Biochemist: What is the target, and where does the binder sit?

Structural biologist: It is a lactococcin 972 family bacteriocin from the Bacillus subtilis group. The site spans a short helix, several strands and their loops. All structures and binding effects here are computed predictions, not measurements.

Biochemist: The target sequence is: MDETRDLIQIMKLTKTKAGGGTWYHGFEDDQVKSNYNHTKKTHKSSAKAGGERFFSSKWKKKDEGYTYASVYATLFGNRAYWDTK

The starting minibinder, our first baseline, is: MSEEEIKKLLEELKKIDAELKSLLIKVKKGEISPEIRKKIMELFDKMLELLKEIEKKEKELHKGKFASYDEPIIQAWKEEFEKKYQ

The predicted pose of the binder on its target:
Amino acid sequence: MDETRDLIQIMKLTKTKAGGGTWYHGFEDDQVKSNYNHTKKTHKSSAKAGGERFFSSKWKKKDEGYTYASVYATLFGNRAYWDTK
Amino acid sequence: MSEEEIKKLLEELKKIDAELKSLLIKVKKGEISPEIRKKIMELFDKMLELLKEIEKKEKELHKGKFASYDEPIIQAWKEEFEKKYQ
Repeated sequence: MDETRDLIQIMKLTKTKAGGGTWYHGFEDDQVKSNYNHTKKTHKSSAKAGGERFFSSKWKKKDEGYTYASVYATLFGNRAYWDTK
Repeated sequence: MSEEEIKKLLEELKKIDAELKSLLIKVKKGEISPEIRKKIMELFDKMLELLKEIEKKEKELHKGKFASYDEPIIQAWKEEFEKKYQ
């Protein structure tokens, strides 16, 4: 619905610290996005929408830079993920 | 098990959303009553309750390594409705 799209725009990409890494997550260009970097650990990111739309980056090694993941958003089930190993 | 349970809860949310939107169409046409307002508020509250349950199950499944955006969106929607149709 149009009002729901407007509300999603309030949740623009936000920078947070997560698991010792740097995580940009939220909404941009009608997409839920998950961009993640870690300077000491192998890392990746993923995004999901509607319980069905899903994209997972490949693993990057420490200091190889950000992983990027995004999918077009839906009304419910918008998720951004990060992981390390 | 937990993944299938989350999908079922998401399908329940979709049904509640459809009912809510149908009532909001009536409200937009000027067909608002204490009964319709009460039902809409109940649907918002049920959606928020389900979202909390889904987040709990997802935290267990993904060990907290994620963010969910559904609850803030629905809470903002509920608040806009309350402000507009006191």

How do they meet?

Structural biologist: The binder's short strand runs alongside target R79 to W82, and the following loop lies against target H25 to F27. Its three helices reach target F76, R79, Y81, L7 and M11.

Biochemist: Each round makes replacements in the binder baseline. Does H62→Y weaken or strengthen binding?

Structural biologist: Neither; predicted binding is steady, so the baseline stays. Either ring at this helix 2 position rests against target Y81.

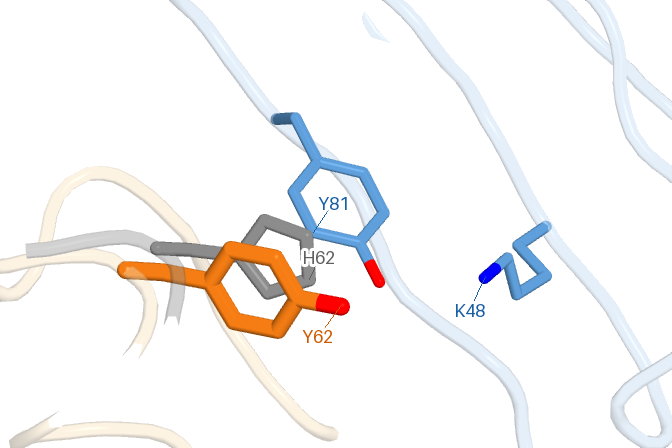
H62→Y near target K48 and Y81, with the old side chain gray, the new one orange and target residues blue. The close-ups each come from a single predicted structure, whose polar contacts are dashed; some don't hold up in repeat predictions, and the text doesn't count them.

Biochemist: Should I expect F66→Y to leave binding intact, or change it?

Structural biologist: Expect it intact. Both rings at this strand position lie against target R79 and Y81, and the hydroxyl finds no new partner. We keep F66.

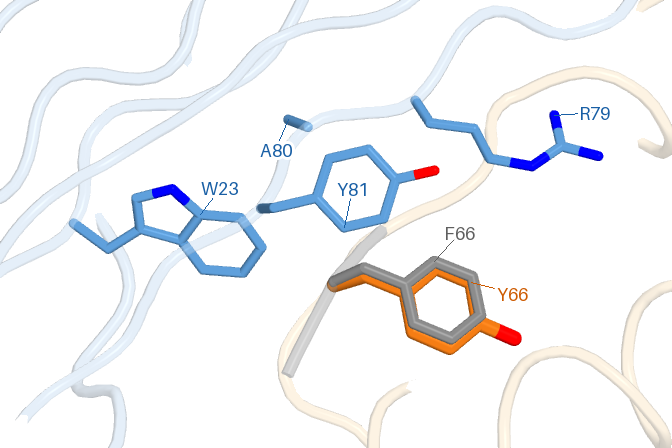
F66→Y beside target W23, R79 and Y81.

Biochemist: Where does Y69→E stand relative to the baseline?

Structural biologist: Level in the predictions, so it isn't adopted. The loop tyrosine covers a broad target patch, including M11, F27 and V32. Glutamate covers less, but still hydrogen-bonds to target H25 and adds a backbone bond to N78, which may compensate.

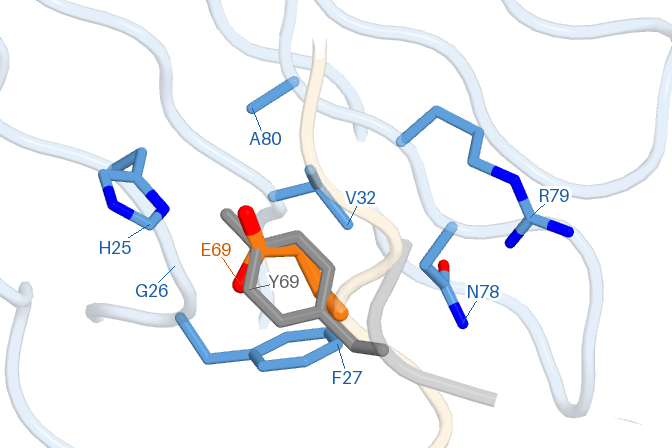
Y69→E among target H25, F27 and N78.

Biochemist: Claim: F66→I and the baseline bind about equally. True or false?

Structural biologist: False; the variant is predicted to bind better and becomes the baseline. Isoleucine touches the same target residues, R79 and Y81, so contacts don't explain the gain. Its β-branched shape may suit the strand.

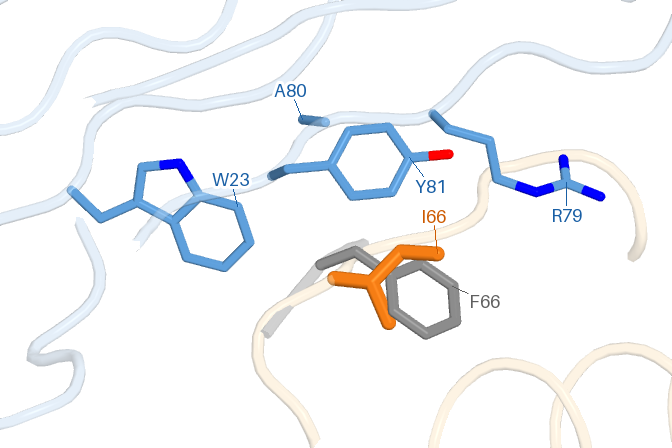
F66→I beside target W23, R79 and Y81.

Biochemist: Do E58→N, K65→M, Y69→F and P72→E together strengthen or weaken the complex?

Structural biologist: They weaken it greatly in the model and are dropped. Position 58, in helix 2, loses its salt bridge to target R79. Loop position 65 loses its bridge to target D83 and its backbone bond to W82. Phenylalanine cannot hydrogen-bond to target H25, and position 72, in helix 3, leaves target M11. No single loss can be blamed.

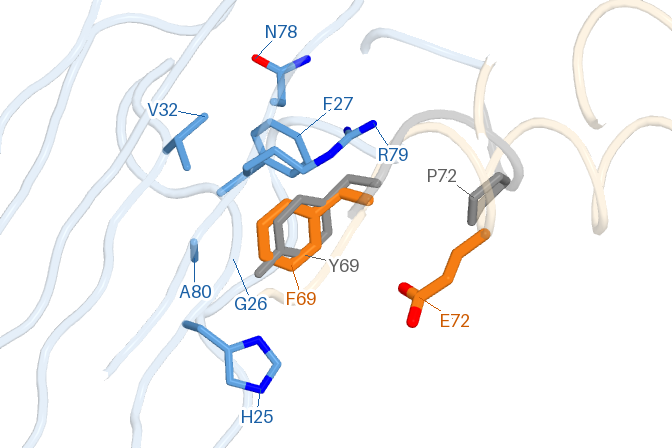
Y69→F and P72→E, with target H25, F27 and N78.

Biochemist: Does I66→R weaken or strengthen binding?

Structural biologist: It weakens predicted binding, so I66 stays. Arginine still touches target Y81, but brings a positive charge close to target R79, where isoleucine simply packed. Repulsion is the likely cost.

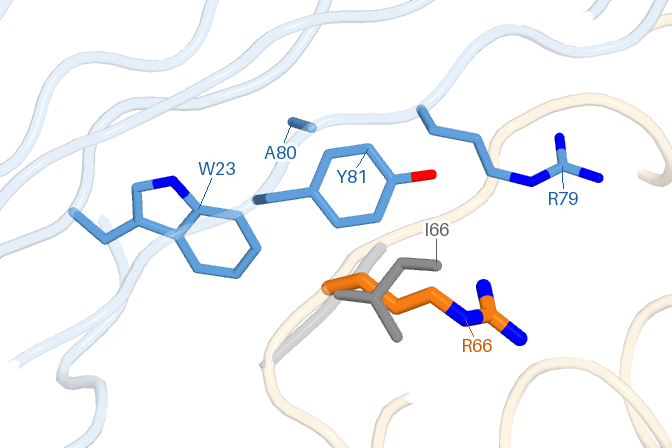
I66→R beside target R79 and Y81.

Biochemist: Should I expect D17→F, H62→Y, W77→Y and E80→R to leave binding intact?

Structural biologist: Expect a change for the better; all four enter the baseline. In helix 1, phenylalanine extends the contact with target F76 to L75, a nonpolar pair. In helix 3, tryptophan only grazed target L75, whereas tyrosine lies against E3, L7 and L75. Arginine replaces a like-charge encounter with target E3 by salt bridges to E3 and D6. Y62 still meets target Y81 and was neutral alone, so the other three probably matter more, in unknown shares.

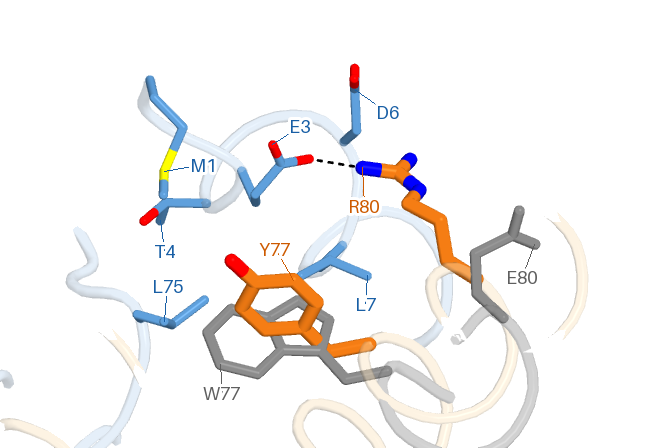
W77→Y and E80→R, with target E3, D6, L7 and L75.

Biochemist: Where does the variant with E58→D, S68→N, Y77→H and R80→W stand?

Structural biologist: Far behind the baseline, by prediction, and it is discarded. Aspartate keeps the bridge to target R79, but strand position 68 loses its hydrogen bond there. Histidine trades the tyrosine's contacts for target M1, and tryptophan gives up the bridges to target E3 and D6. The damage may be shared.

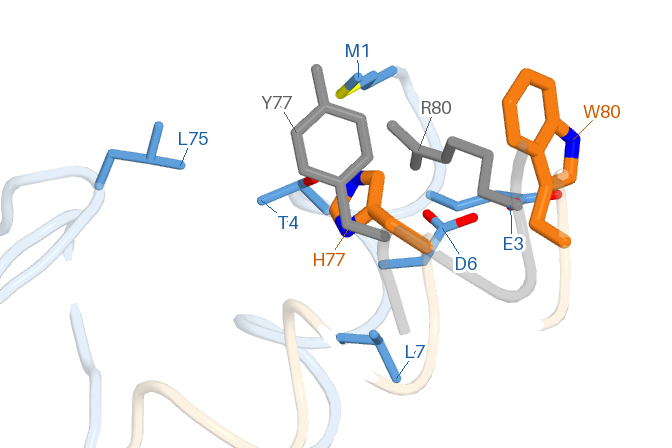
Y77→H and R80→W, with target M1, E3, D6 and L7.

Biochemist: Claim: L10→K and the baseline bind about equally. True or false?

Structural biologist: True, as modelled, and L10 stays. This helix 1 leucine hardly reaches target R79. Lysine puts a like charge nearby, but perhaps has room to turn away.

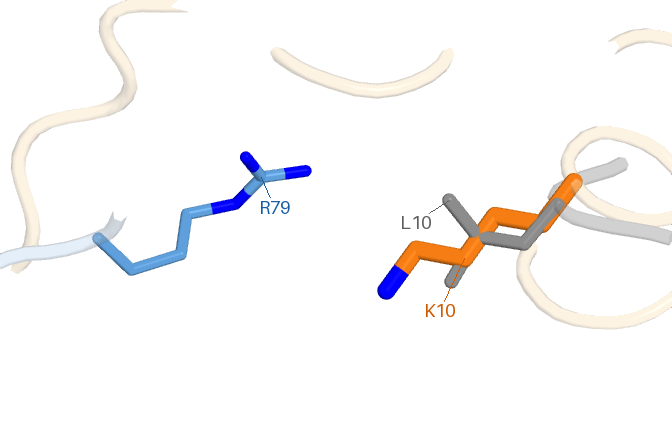
L10→K near target R79.

Biochemist: Does D70→I strengthen or weaken the complex?

Structural biologist: It weakens the predicted complex sharply, so we keep D70. At the start of helix 3, aspartate forms a salt bridge with target R79 and hydrogen-bonds to the backbone of G77 and N78. Isoleucine retains only the contact with target F76, and binder S68 also loses its bond to R79. The carboxylate appears to organize this polar junction.

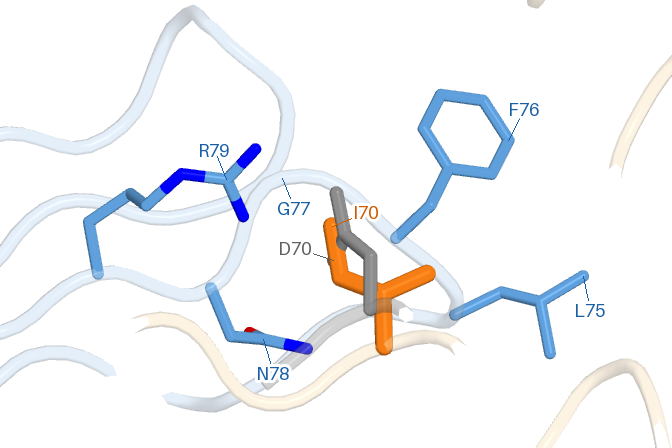
D70→I beside target F76, G77, N78 and R79.

Biochemist: Does A67→N weaken or strengthen binding?

Structural biologist: Neither, in the predictions, so A67 remains. Both strand residues touch target W23 and pair with the backbone of A80, a bond that needs no particular side chain. Asparagine also reaches target H25, without evident benefit.

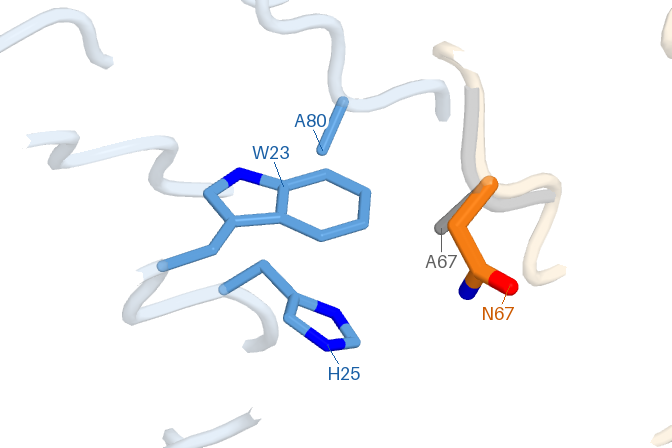
A67→N with target W23, H25 and A80.

Biochemist: Should I expect K65→R to change binding?

Structural biologist: Expect it to stay intact, and the baseline with it. Arginine preserves the lysine's backbone bond and packing with target W82, and its salt bridge to D83. Either long, positive side chain seems to serve.

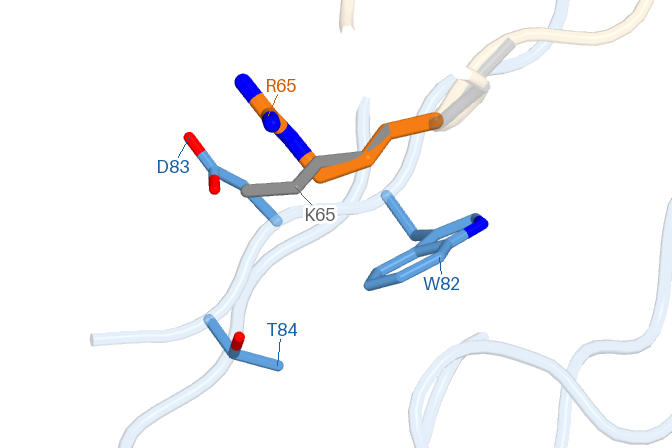
K65→R beside target W82 and D83.

Biochemist: Where do F17→W, E58→R, A67→V and I73→A leave us?

Structural biologist: Far behind in predicted binding, so none is kept. Tryptophan and valine retain their predecessors' contacts. But arginine faces target R79 with a like charge in place of a salt bridge, and alanine in helix 3 keeps target L7 while losing I8, F27 and L75. Those two are plausible causes, though neither is isolated.

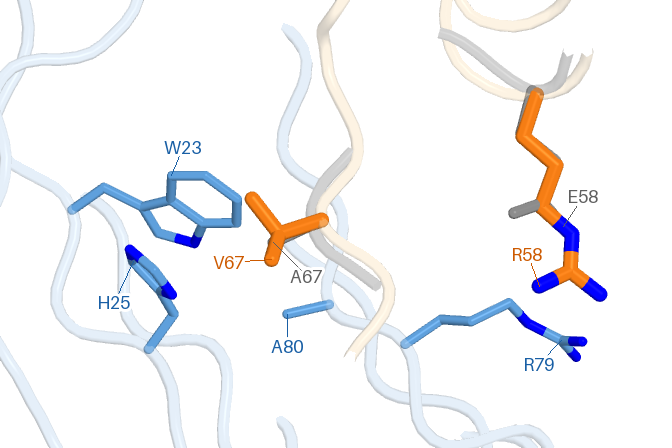
A67→V and E58→R, with target W23, H25 and R79.

Biochemist: Claim: E58→G and the baseline bind about equally. True or false?

Structural biologist: False; the variant is predicted to bind far worse, and E58 stays. Glycine removes the salt bridge to target R79, and binder S68 and D70 lose their bonds to that arginine too. I infer that glutamate holds it in position for them, although glycine may also loosen helix 2.

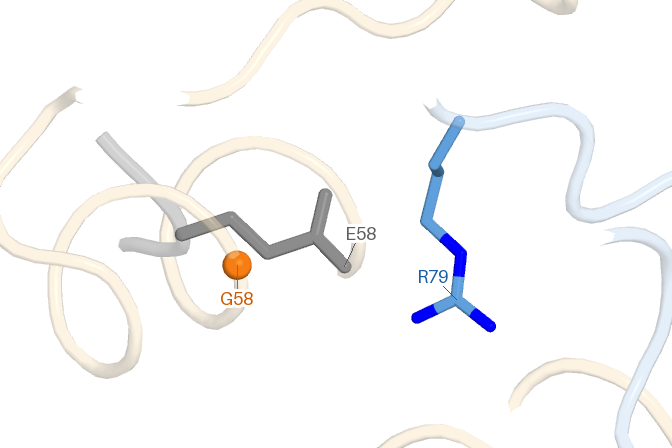
E58→G near target R79.

Biochemist: Does L51→F strengthen or weaken the complex?

Structural biologist: It strengthens the modelled complex and joins the baseline. This helix 2 leucine had no consistent target contact, while phenylalanine reaches target F76. Binder I74 now meets target L75 and F76 as well. Fuller nonpolar packing seems to outweigh the hydrogen bonds lost at target N78.

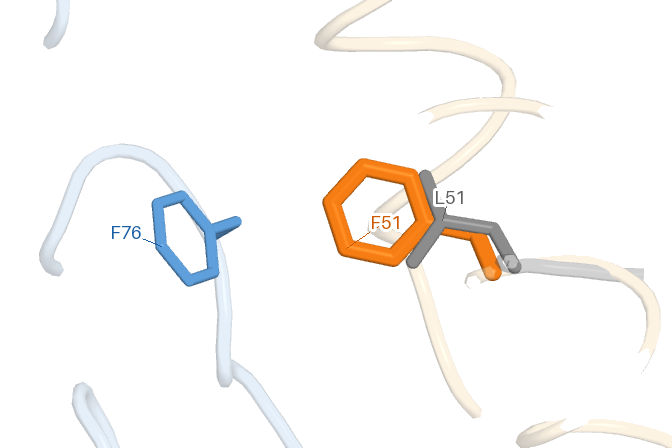
L51→F beside target F76.

Biochemist: Does K14→D weaken or strengthen binding?

Structural biologist: Neither; the prediction holds steady and K14 stays. Neither residue at this helix 1 position keeps contact with the target, which probably explains why reversing the charge matters little.

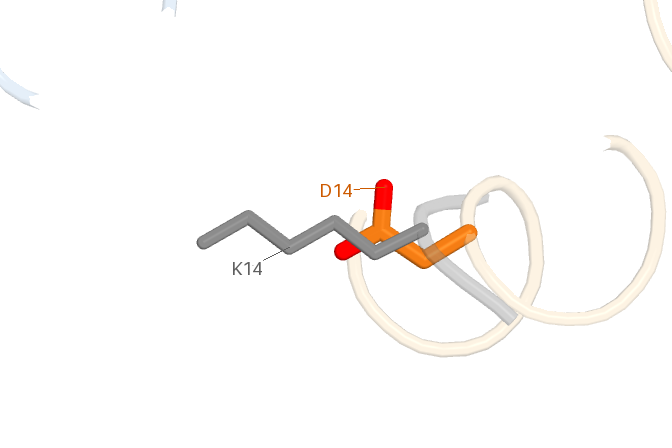
K14→D, with no target residue close enough to be drawn.

Biochemist: Should I expect F51→Y to leave binding intact?

Structural biologist: Expect a change for the worse, so F51 remains. Tyrosine loses target F76 and only brushes R79, while binder I73 shifts away from target I8, I10 and F27. The hydroxyl may fit poorly in this nonpolar cluster.

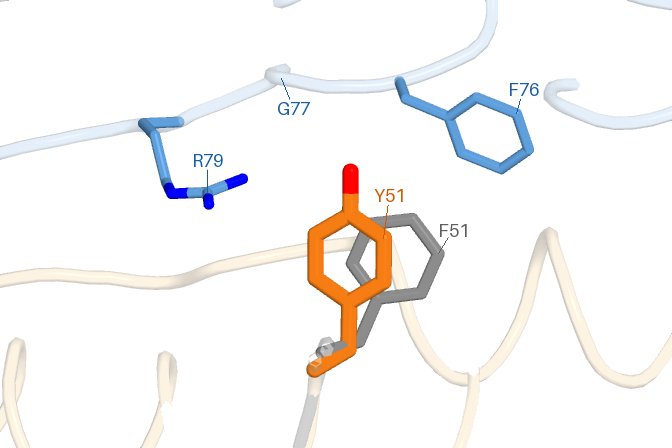
F51→Y with target F76, G77 and R79.

Biochemist: Where does the variant with F51→E, Y62→M, S68→E and Y69→G stand?

Structural biologist: Far behind, according to the predictions, and it is set aside. Position 51 exchanges target F76 for a salt bridge to R79, and methionine still touches target Y81. Position 68 leaves target R79 to hydrogen-bond with H25 and G26, as glycine abandons most of the tyrosine's patch. The new polar bonds apparently cannot repay the combined losses.

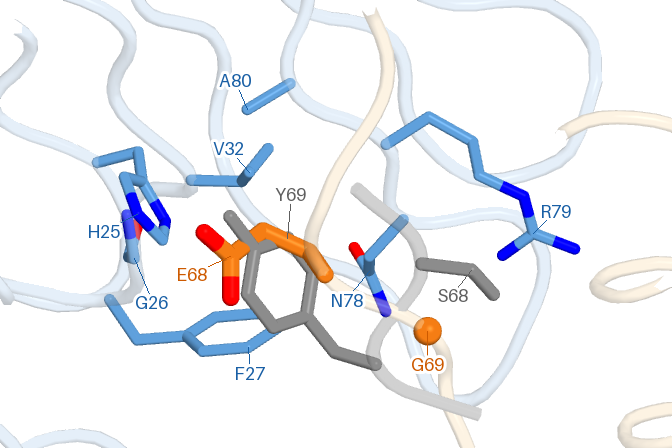
Y69→G and S68→E, with target H25, G26, F27 and R79.

Biochemist: Claim: the variant with K65→P, Y69→Q, D70→N and I74→W binds about as well as the baseline. True or false?

Structural biologist: False; it is predicted to bind far worse and is dropped. The model cannot place it reliably, so its contacts are unknown. Chemically, proline lacks the backbone NH for strand pairing, and the charges facing target D83 and R79 are gone. Glutamine and tryptophan also reshape the surfaces that met target F27 and F76. Any of these could contribute.

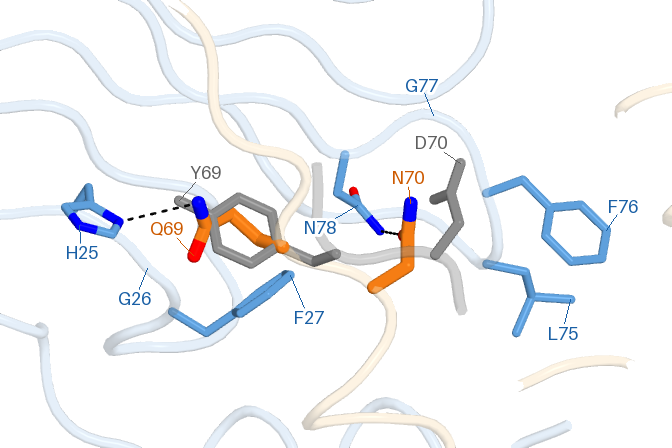
Y69→Q and D70→N, with target H25, F27, F76 and N78.

Biochemist: Which design is best overall?

Structural biologist: The one carrying D17→F, L51→F, H62→Y, F66→I, W77→Y and E80→R. It is predicted to bind far better than the start, with a confidently modelled interface.

Its sequence is: MSEEEIKKLLEELKKIFAELKSLLIKVKKGEISPEIRKKIMELFDKMLELFKEIEKKEKELYKGKIASYDEPIIQAYKERFEKKYQ

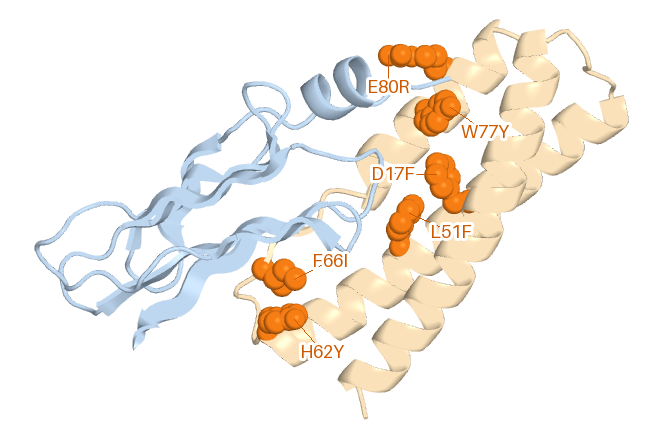
The final complex, with the target pale blue, the binder pale orange and side chains that differ from the start as orange spheres.

Biochemist: So what does this target want from a binder?

Structural biologist: The predictions favor acidic E58 and D70 around target R79, supported by S68, and nonpolar packing around target L75 and F76 from binder F17, F51 and I74. Along the strand, they favor isoleucine at 66, lysine or arginine at 65 facing target D83, and backbone pairing through 65 and 67. Binder Y77 and R80 complement the target's N-terminal segment and I73 packs beside it, though these were only changed in groups. Position 69 accepts tyrosine or glutamate, both bonding to target H25, and positions 10, 14, 62 and 67 tolerate the single replacements tried. Avoid removing either acid beside target R79, placing a positive charge at 66, or adding a hydroxyl to the ring at 51.